The target is a DUF192 domain-containing protein from Bacillaceae.

Target sequence: MPKNSKLELNLTIPFTIKKANTFATRLKGLMFRKKPLIQEGLWITPCNSIHMCFMNFPIDVAFLNKNNQIVKLINNLQPWRFVAPVTDAYSVLELPAGVIEEFKLEIGQILDL

Starting binder sequence: QPRRLRHLRIRRERDVSGVTPAEANAIIAEEAARLERAARRFLPGRRVHLTARFTDLATGETWTEDYTFDVV

This is the structural model for those sequences.
Amino acid sequence: MPKNSKLELNLTIPFTIKKANTFATRLKGLMFRKKPLIQEGLWITPCNSIHMCFMNFPIDVAFLNKNNQIVKLINNLQPWRFVAPVTDAYSVLELPAGVIEEFKLEIGQILDL
Amino acid sequence: QPRRLRHLRIRRERDVSGVTPAEANAIIAEEAARLERAARRFLPGRRVHLTARFTDLATGETWTEDYTFDVV
Repeated sequence: MPKNSKLELNLTIPFTIKKANTFATRLKGLMFRKKPLIQEGLWITPCNSIHMCFMNFPIDVAFLNKNNQIVKLINNLQPWRFVAPVTDAYSVLELPAGVIEEFKLEIGQILDL
Repeated sequence: QPRRLRHLRIRRERDVSGVTPAEANAIIAEEAARLERAARRFLPGRRVHLTARFTDLATGETWTEDYTFDVV
């Protein structure tokens, strides 16, 4: 009978995550895209804030520190909204709307990107 | 140039000190069922992995179960 034991669960979600790490790609993000994200996401780095200008669909957002640890989550962020710079955030992961709830993303989790 | 493809991997840890093997199996089964429901919504036609790793912290012994399913 183990008196002191740990269960680690590792979940691999086969979304295609593209990296936006140049000035132009970070600025553009998902602007002007007409179709929602489907089985894909955008990882913007460095980045600690979001505007949703010229967006055509809502998204789920995770703000990550330098260790890819979640420091802030926003469900269903609507077009034409703004998120001011987030303390300790170094990057932003943009995901299909509903992913945070369905896959139970939580502050403090570390993502492997 | 082609972009490097990345997958989203989430790690969760849970203290399971004192749980029975049946309770541990139930925890894993519930997590797998939750994953399957989420995957039916977001990942039709894809294959999903869940790895469960048990560690006895007193001895350092571990054992691992891999769970893979195809999403319809």

All structures and outcomes are computed rather than measured, with the effect of each change inferred from the modelled interface.

From what the model says, changing the binder by I10N and S17D likely diminishes binding, so the starting sequence remains the working design. Asn10 keeps the backbone hydrogen bond to target Leu11 but loses Ile13 and Gln109, and places a polar amide against Leu105 and Leu111. In the following binder loop, Asp17 gives up serine's hydrogen bonds to the target backbone at Lys3 and Ser5. Either change could be responsible.

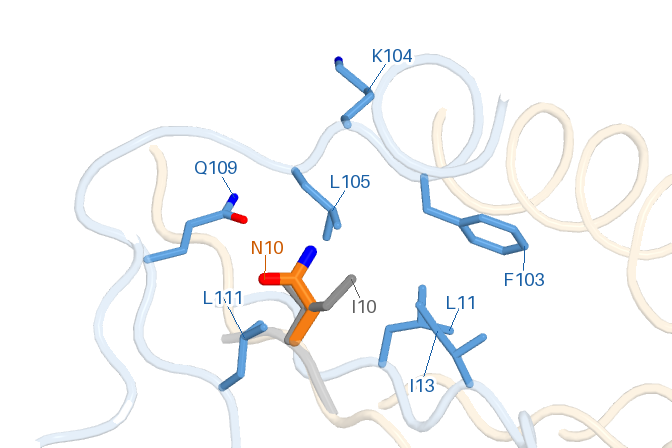
I10N, with the old side chain in gray, the new one in orange and target residues, including Ile13, Leu105 and Leu111, in blue. Dashes in these pictures mark polar contacts in a single prediction; the text follows the consensus of the predictions, so the two can differ.

For the mutant combining I10N with A38V, we would expect binding to be much weaker than the working design's. Asn10 again loses target Ile13 and Gln109, while Val38, in the binder's helix, meets target Glu102 and Phe103 as alanine does. The steeper decline with this partner suggests that a branched side chain fits poorly at position 38.

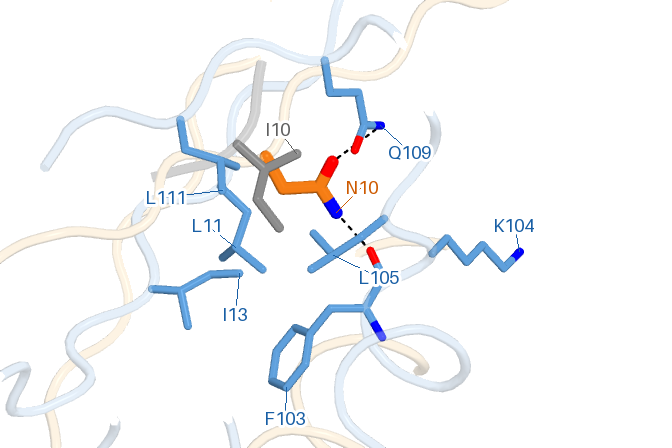
I10N in this mutant, among target Leu11, Phe103 and Leu105.

For H49S with T55V, predicted binding to the target is higher, and both changes enter the working design. The two positions lie in the binder's second strand and retain their backbone bonds to target Thr12 and Lys6, respectively. Val55 also rests against Lys6, plausibly along the hydrocarbon part of its side chain, although its contribution cannot be separated from that of Ser49.

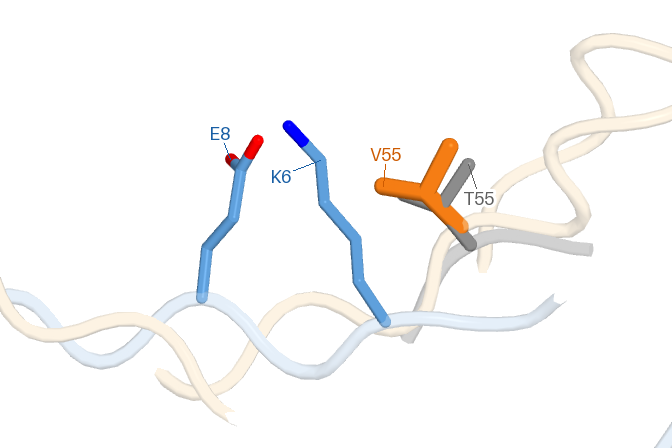
T55V beside target Lys6 and Glu8.

The model indicates that R6Q with A39P likely weakens binding. Binder Arg6 bonds to the backbone of target Ile17 and lies against Lys19, Trp43 and Leu113. Gln6 only grazes the target, and the loop shifts so that binder Leu5 takes over the Ile17 bond. Pro39 makes no lasting contact and may distort the binder's helix, since proline lacks a backbone amide hydrogen.

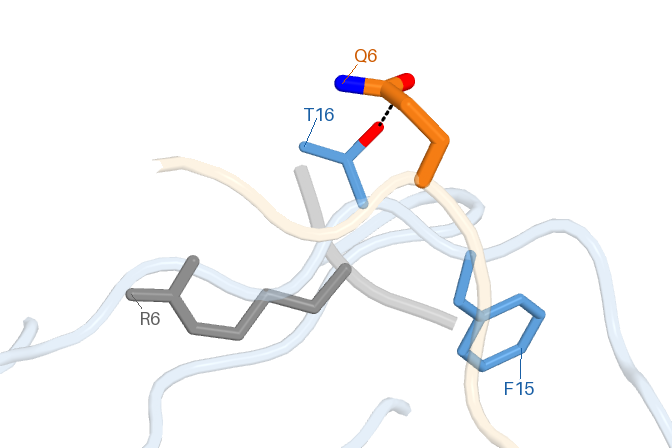
R6Q near target Phe15 and Thr16, with the old binder laid onto the new pose.

The H7K and R53A mutant is expected to bind more weakly than the working design. Lys7, in the binder's first strand, retains target Pro14 and adds Thr12. Ala53 preserves the backbone bond to target Glu8 but removes the salt bridge, and leaving Glu8 without a side-chain partner may account for part of the decline.

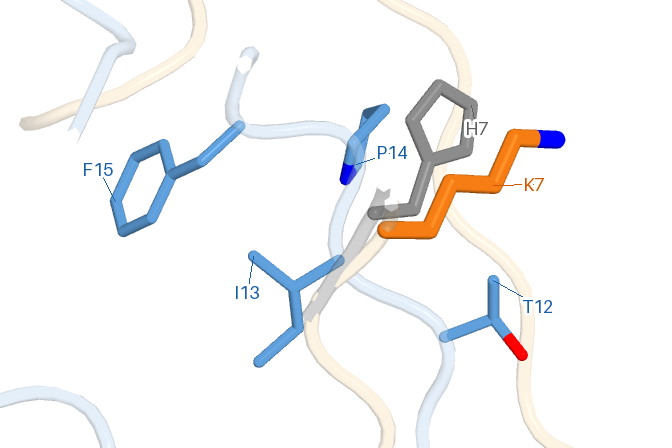
H7K alongside target Thr12 and Pro14.

With R11I and A38E, modelled binding is far lower. Ile11 loses the first strand's backbone bond to target Ile110 and scarcely reaches the target. Glu38 still meets target Glu102 and Phe103, but brings a negative charge next to an acid and an aromatic ring. Together with the valine mutant, this hints that position 38 needs to stay small.

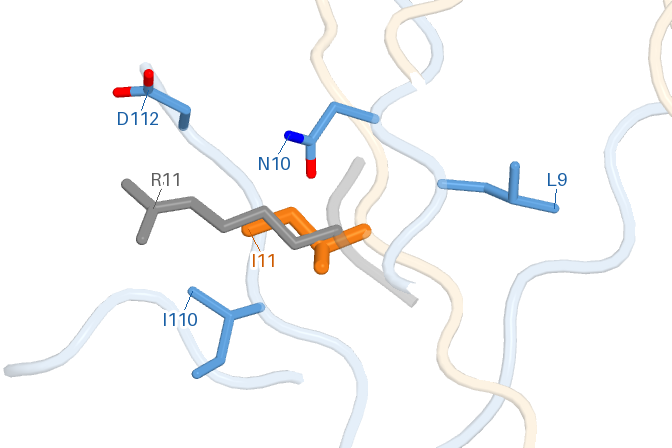
R11I near target Asn10, Ile110 and Asp112.

According to the model, E13G with R46L likely diminishes binding greatly. Gly13 forfeits a salt bridge to target Lys6 and may loosen the binder's first strand. In the second strand, Arg46 hydrogen-bonds to target Pro14, Thr16 and Gln39. Leucine stays in contact with Pro14 and Gln39, but its side chain can form none of these bonds.

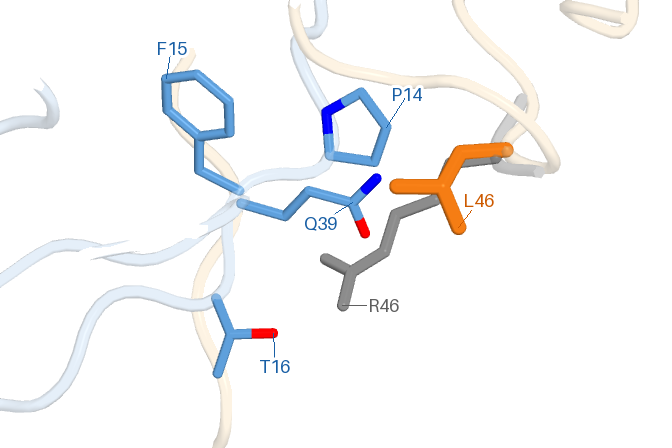
R46L facing target Pro14, Thr16 and Gln39.

When R46L is paired with V48F, we would expect weaker binding than the working design's. The arginine's hydrogen bonds again disappear, while binder position 48 exchanges target Pro14 for Leu11. The penalty is smaller here, perhaps because binder Glu13 is retained or because the new ring offers some nonpolar compensation.

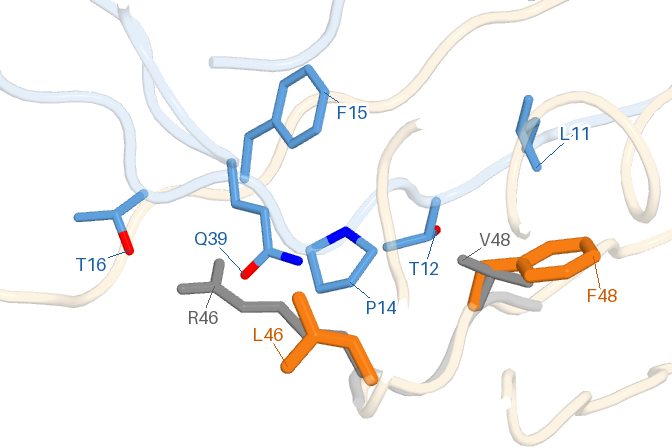
R46L and V48F with target Leu11, Pro14 and Gln39.

For R12V with R53M, predicted binding is about steady, and the working design stays as it is. Val12 keeps its backbone bond to target Leu9 but loses arginine's bonds to the backbone of Phe103 and Lys104. Met53 replaces the salt bridge to target Glu8 with close packing. These polar interactions appear dispensable, unless one change offsets the other.

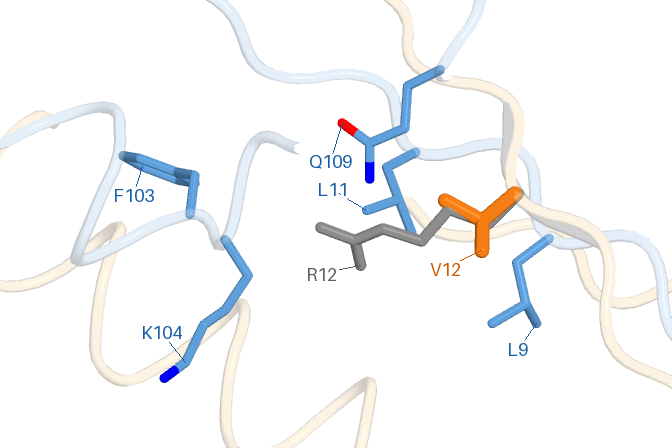
R12V with target Leu9, Phe103 and Lys104.

From what the model says, H7V with L57F likely enhances binding, and both changes are carried forward. Val7 maintains contact with target Pro14, and its branched side chain is well suited to a strand. In the loop after the binder's second strand, Phe57 spans target Lys3 through Lys6, where leucine reaches only Asn4 and Lys6. A steadier strand, broader coverage or both could explain the gain.

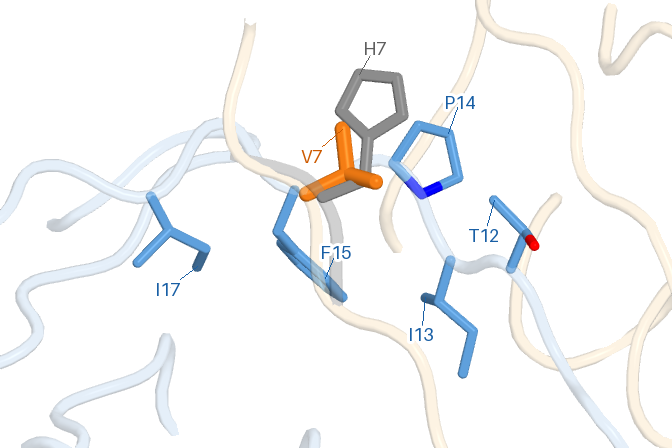
H7V next to target Thr12, Ile13 and Pro14.

For the R47M and F57W mutant, binding is expected to be weaker than the new working design's. Binder position 47 only brushes target Pro14 with either residue. Trp57 holds on to target Asn4 but loses Lys3, Ser5 and Lys6, suggesting that the larger ring cannot settle along this segment as phenylalanine does.

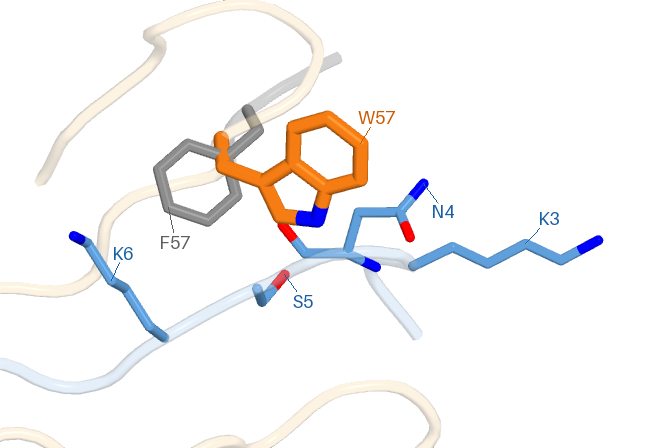
F57W beside target Lys3, Asn4, Ser5 and Lys6.

With R9K and R12L, computed binding is much lower. Lys9 reproduces arginine's contacts with target Thr12 and Asp112, whereas Leu12 loses the hydrogen bonds to target Phe103 and Lys104. The earlier R12V mutant loses the same bonds without an overall penalty, however, so they do not by themselves explain so large a drop.

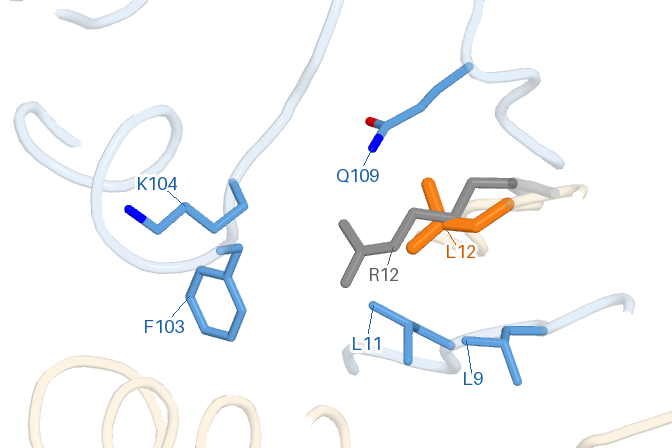
R12L among target Leu9, Phe103, Lys104 and Gln109.

The model suggests that I27F with L43M likely reduces binding. Phe27, in the binder's helix, adds target Leu9 to its contact with Leu7, and Met43, just past the helix, keeps all of leucine's partners. Elsewhere, binder Leu8 loses target Ile13 and binder Phe42 loses target Phe15, so the cost may be an indirect disturbance of the fit.

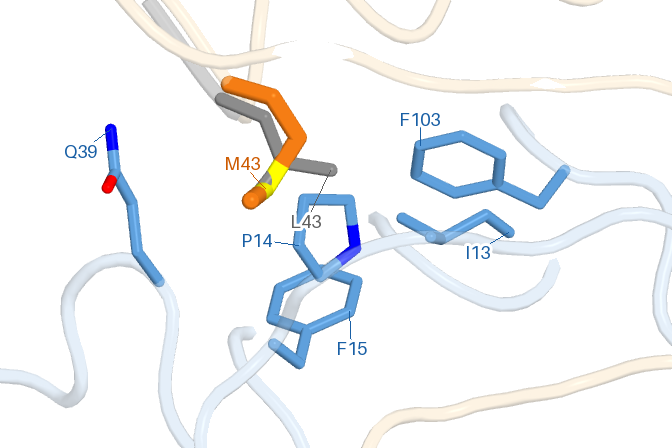
L43M against target Ile13, Pro14, Phe15 and Gln39.

We would expect the S17E and I28T mutant to bind less well than the working design. Binder Ser17 forms hydrogen bonds with target Asn4 and Ser5, which the longer glutamate fails to make, echoing the earlier aspartate. In the helix, the smaller and more polar Thr28 loses target Leu7. Both changes plausibly loosen the hold on the target's N-terminal segment.

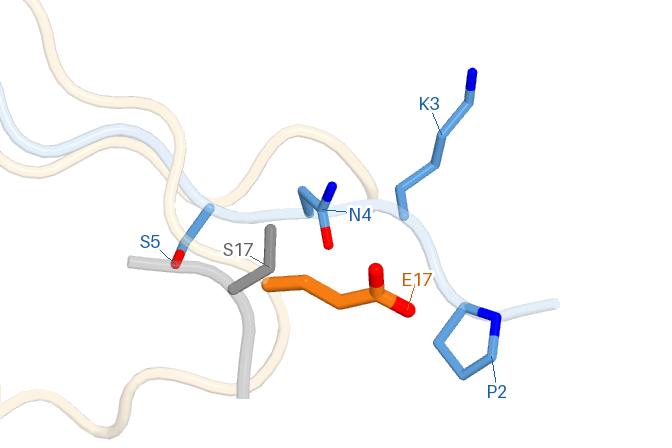
S17E near target Lys3, Asn4 and Ser5.

For R46S with A52M, predicted binding is far lower. Ser46 retains a hydrogen bond to target Gln39 but no longer reaches Pro14 or Thr16. Met52, in the second strand, gains contact with target Leu7 and Leu9, while binder Arg11 loses its backbone bond to target Ile110. The missing arginine is a likely contributor, possibly compounded by crowding from methionine.

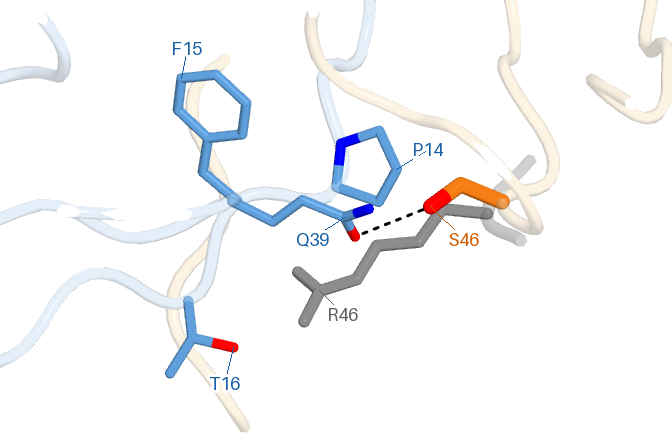
R46S opposite target Pro14, Thr16 and Gln39.

According to the model, I10V with V72P likely strengthens binding, and both changes join the working design. Val10 gives up target Ile13 but keeps Leu105, Gln109, Leu111 and the backbone bond to Leu11. Asparagine also loses Ile13, so its polarity now seems the more probable liability. Binder position 72 has no stable target contact before or after, and although binder Ser49 gains a hydrogen bond to target Thr12, the contacts do not clearly explain the improvement.

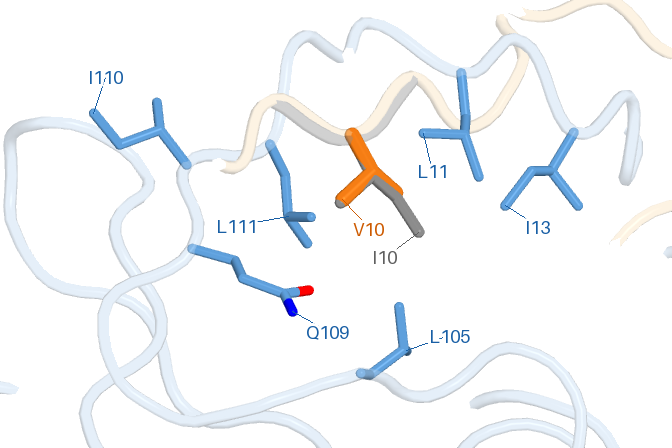
I10V surrounded by target Leu11, Ile13, Leu105 and Leu111.

For the F42H and F54L mutant, we would expect binding weaker than the working design's. Phe42, at the end of the binder's helix, occupies a largely nonpolar target pocket. The smaller, more polar histidine keeps Phe15, Val99, Glu102 and Phe103 there but loses Pro96, Ala97 and Gly98. Leu54 gives up the ring's close fit against target Ser5 and Leu7, so both changes reduce packing.

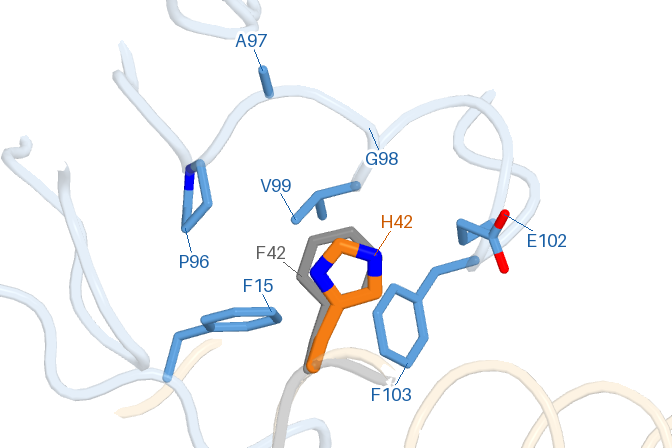
F42H with target Phe15, Pro96, Val99 and Phe103.

With R53W and F54Y, modelled binding is lower. Trp53 trades the salt bridge to target Glu8 for contact with Lys6 and Glu8, resembling the exchange tolerated in the R53M mutant. Tyr54 loses target Leu7, and binder Val16 loses its backbone pairing with target Ser5. These losses may matter more than the charge.

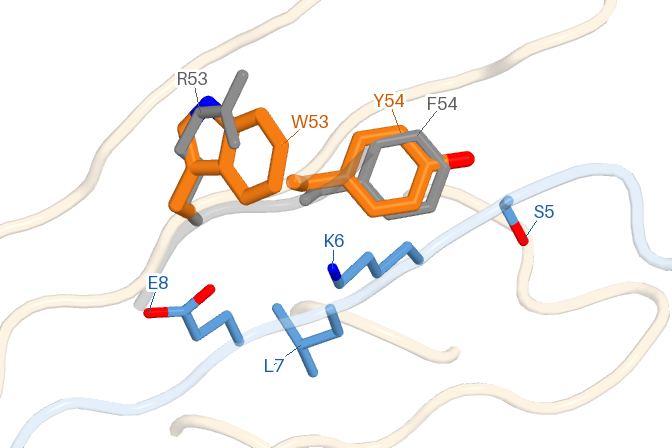
R53W and F54Y along target Ser5, Lys6, Leu7 and Glu8.

From what the model says, F42K with R46I likely diminishes binding severely. The binder can no longer be placed on the target with confidence, so new contacts cannot be described. Presumably, a charge aimed at the nonpolar pocket and the loss of arginine's hydrogen bonds remove two neighbouring anchors at once.

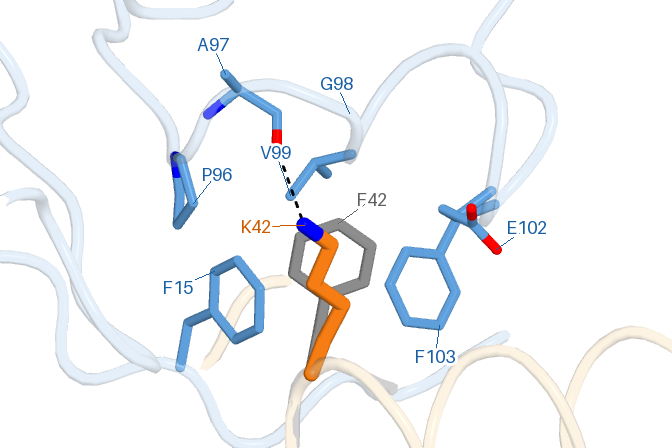
F42K with target Phe15, Pro96, Val99, Glu102 and Phe103.

The best design overall carries H7V, I10V, H49S, T55V, L57F and V72P. It is predicted to bind far better than the starting sequence, and its interface is modelled with confidence.

Final binder sequence: QPRRLRVLRVRRERDVSGVTPAEANAIIAEEAARLERAARRFLPGRRVSLTARFVDFATGETWTEDYTFDVP

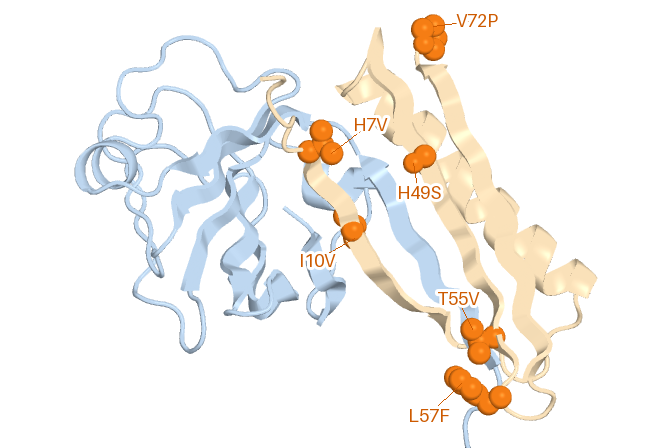
The final complex, with the target in pale blue, the binder in pale orange and side chains that differ from the start as orange spheres.

Because the changes come in pairs, preferences at single positions remain inferences. The predictions favor a binder whose two strands pair, backbone to backbone, with the target's extended N-terminal segment. Valine suits binder positions 7, 10 and 55 on these strands, with position 10 best kept nonpolar beside target Leu105 and Leu111. Phenylalanine is favored at binder position 42, for the pocket between target Phe15 and Phe103, and at positions 54 and 57, for covering target Asn4 through Leu7. The main polar anchors appear to be binder Arg46, long enough to bond with target Pro14, Thr16 and Gln39, and the small Ser17, which bonds with target Asn4 and Ser5.

The predictions disfavor replacing binder Arg46, placing polar residues at positions 10 or 42, an acid at 17 or proline within the helix, and enlarging Ala38. Extra bulk is no reliable gain, since the mutants with tyrosine at 54 or tryptophan at 57 each lose contacts that phenylalanine makes.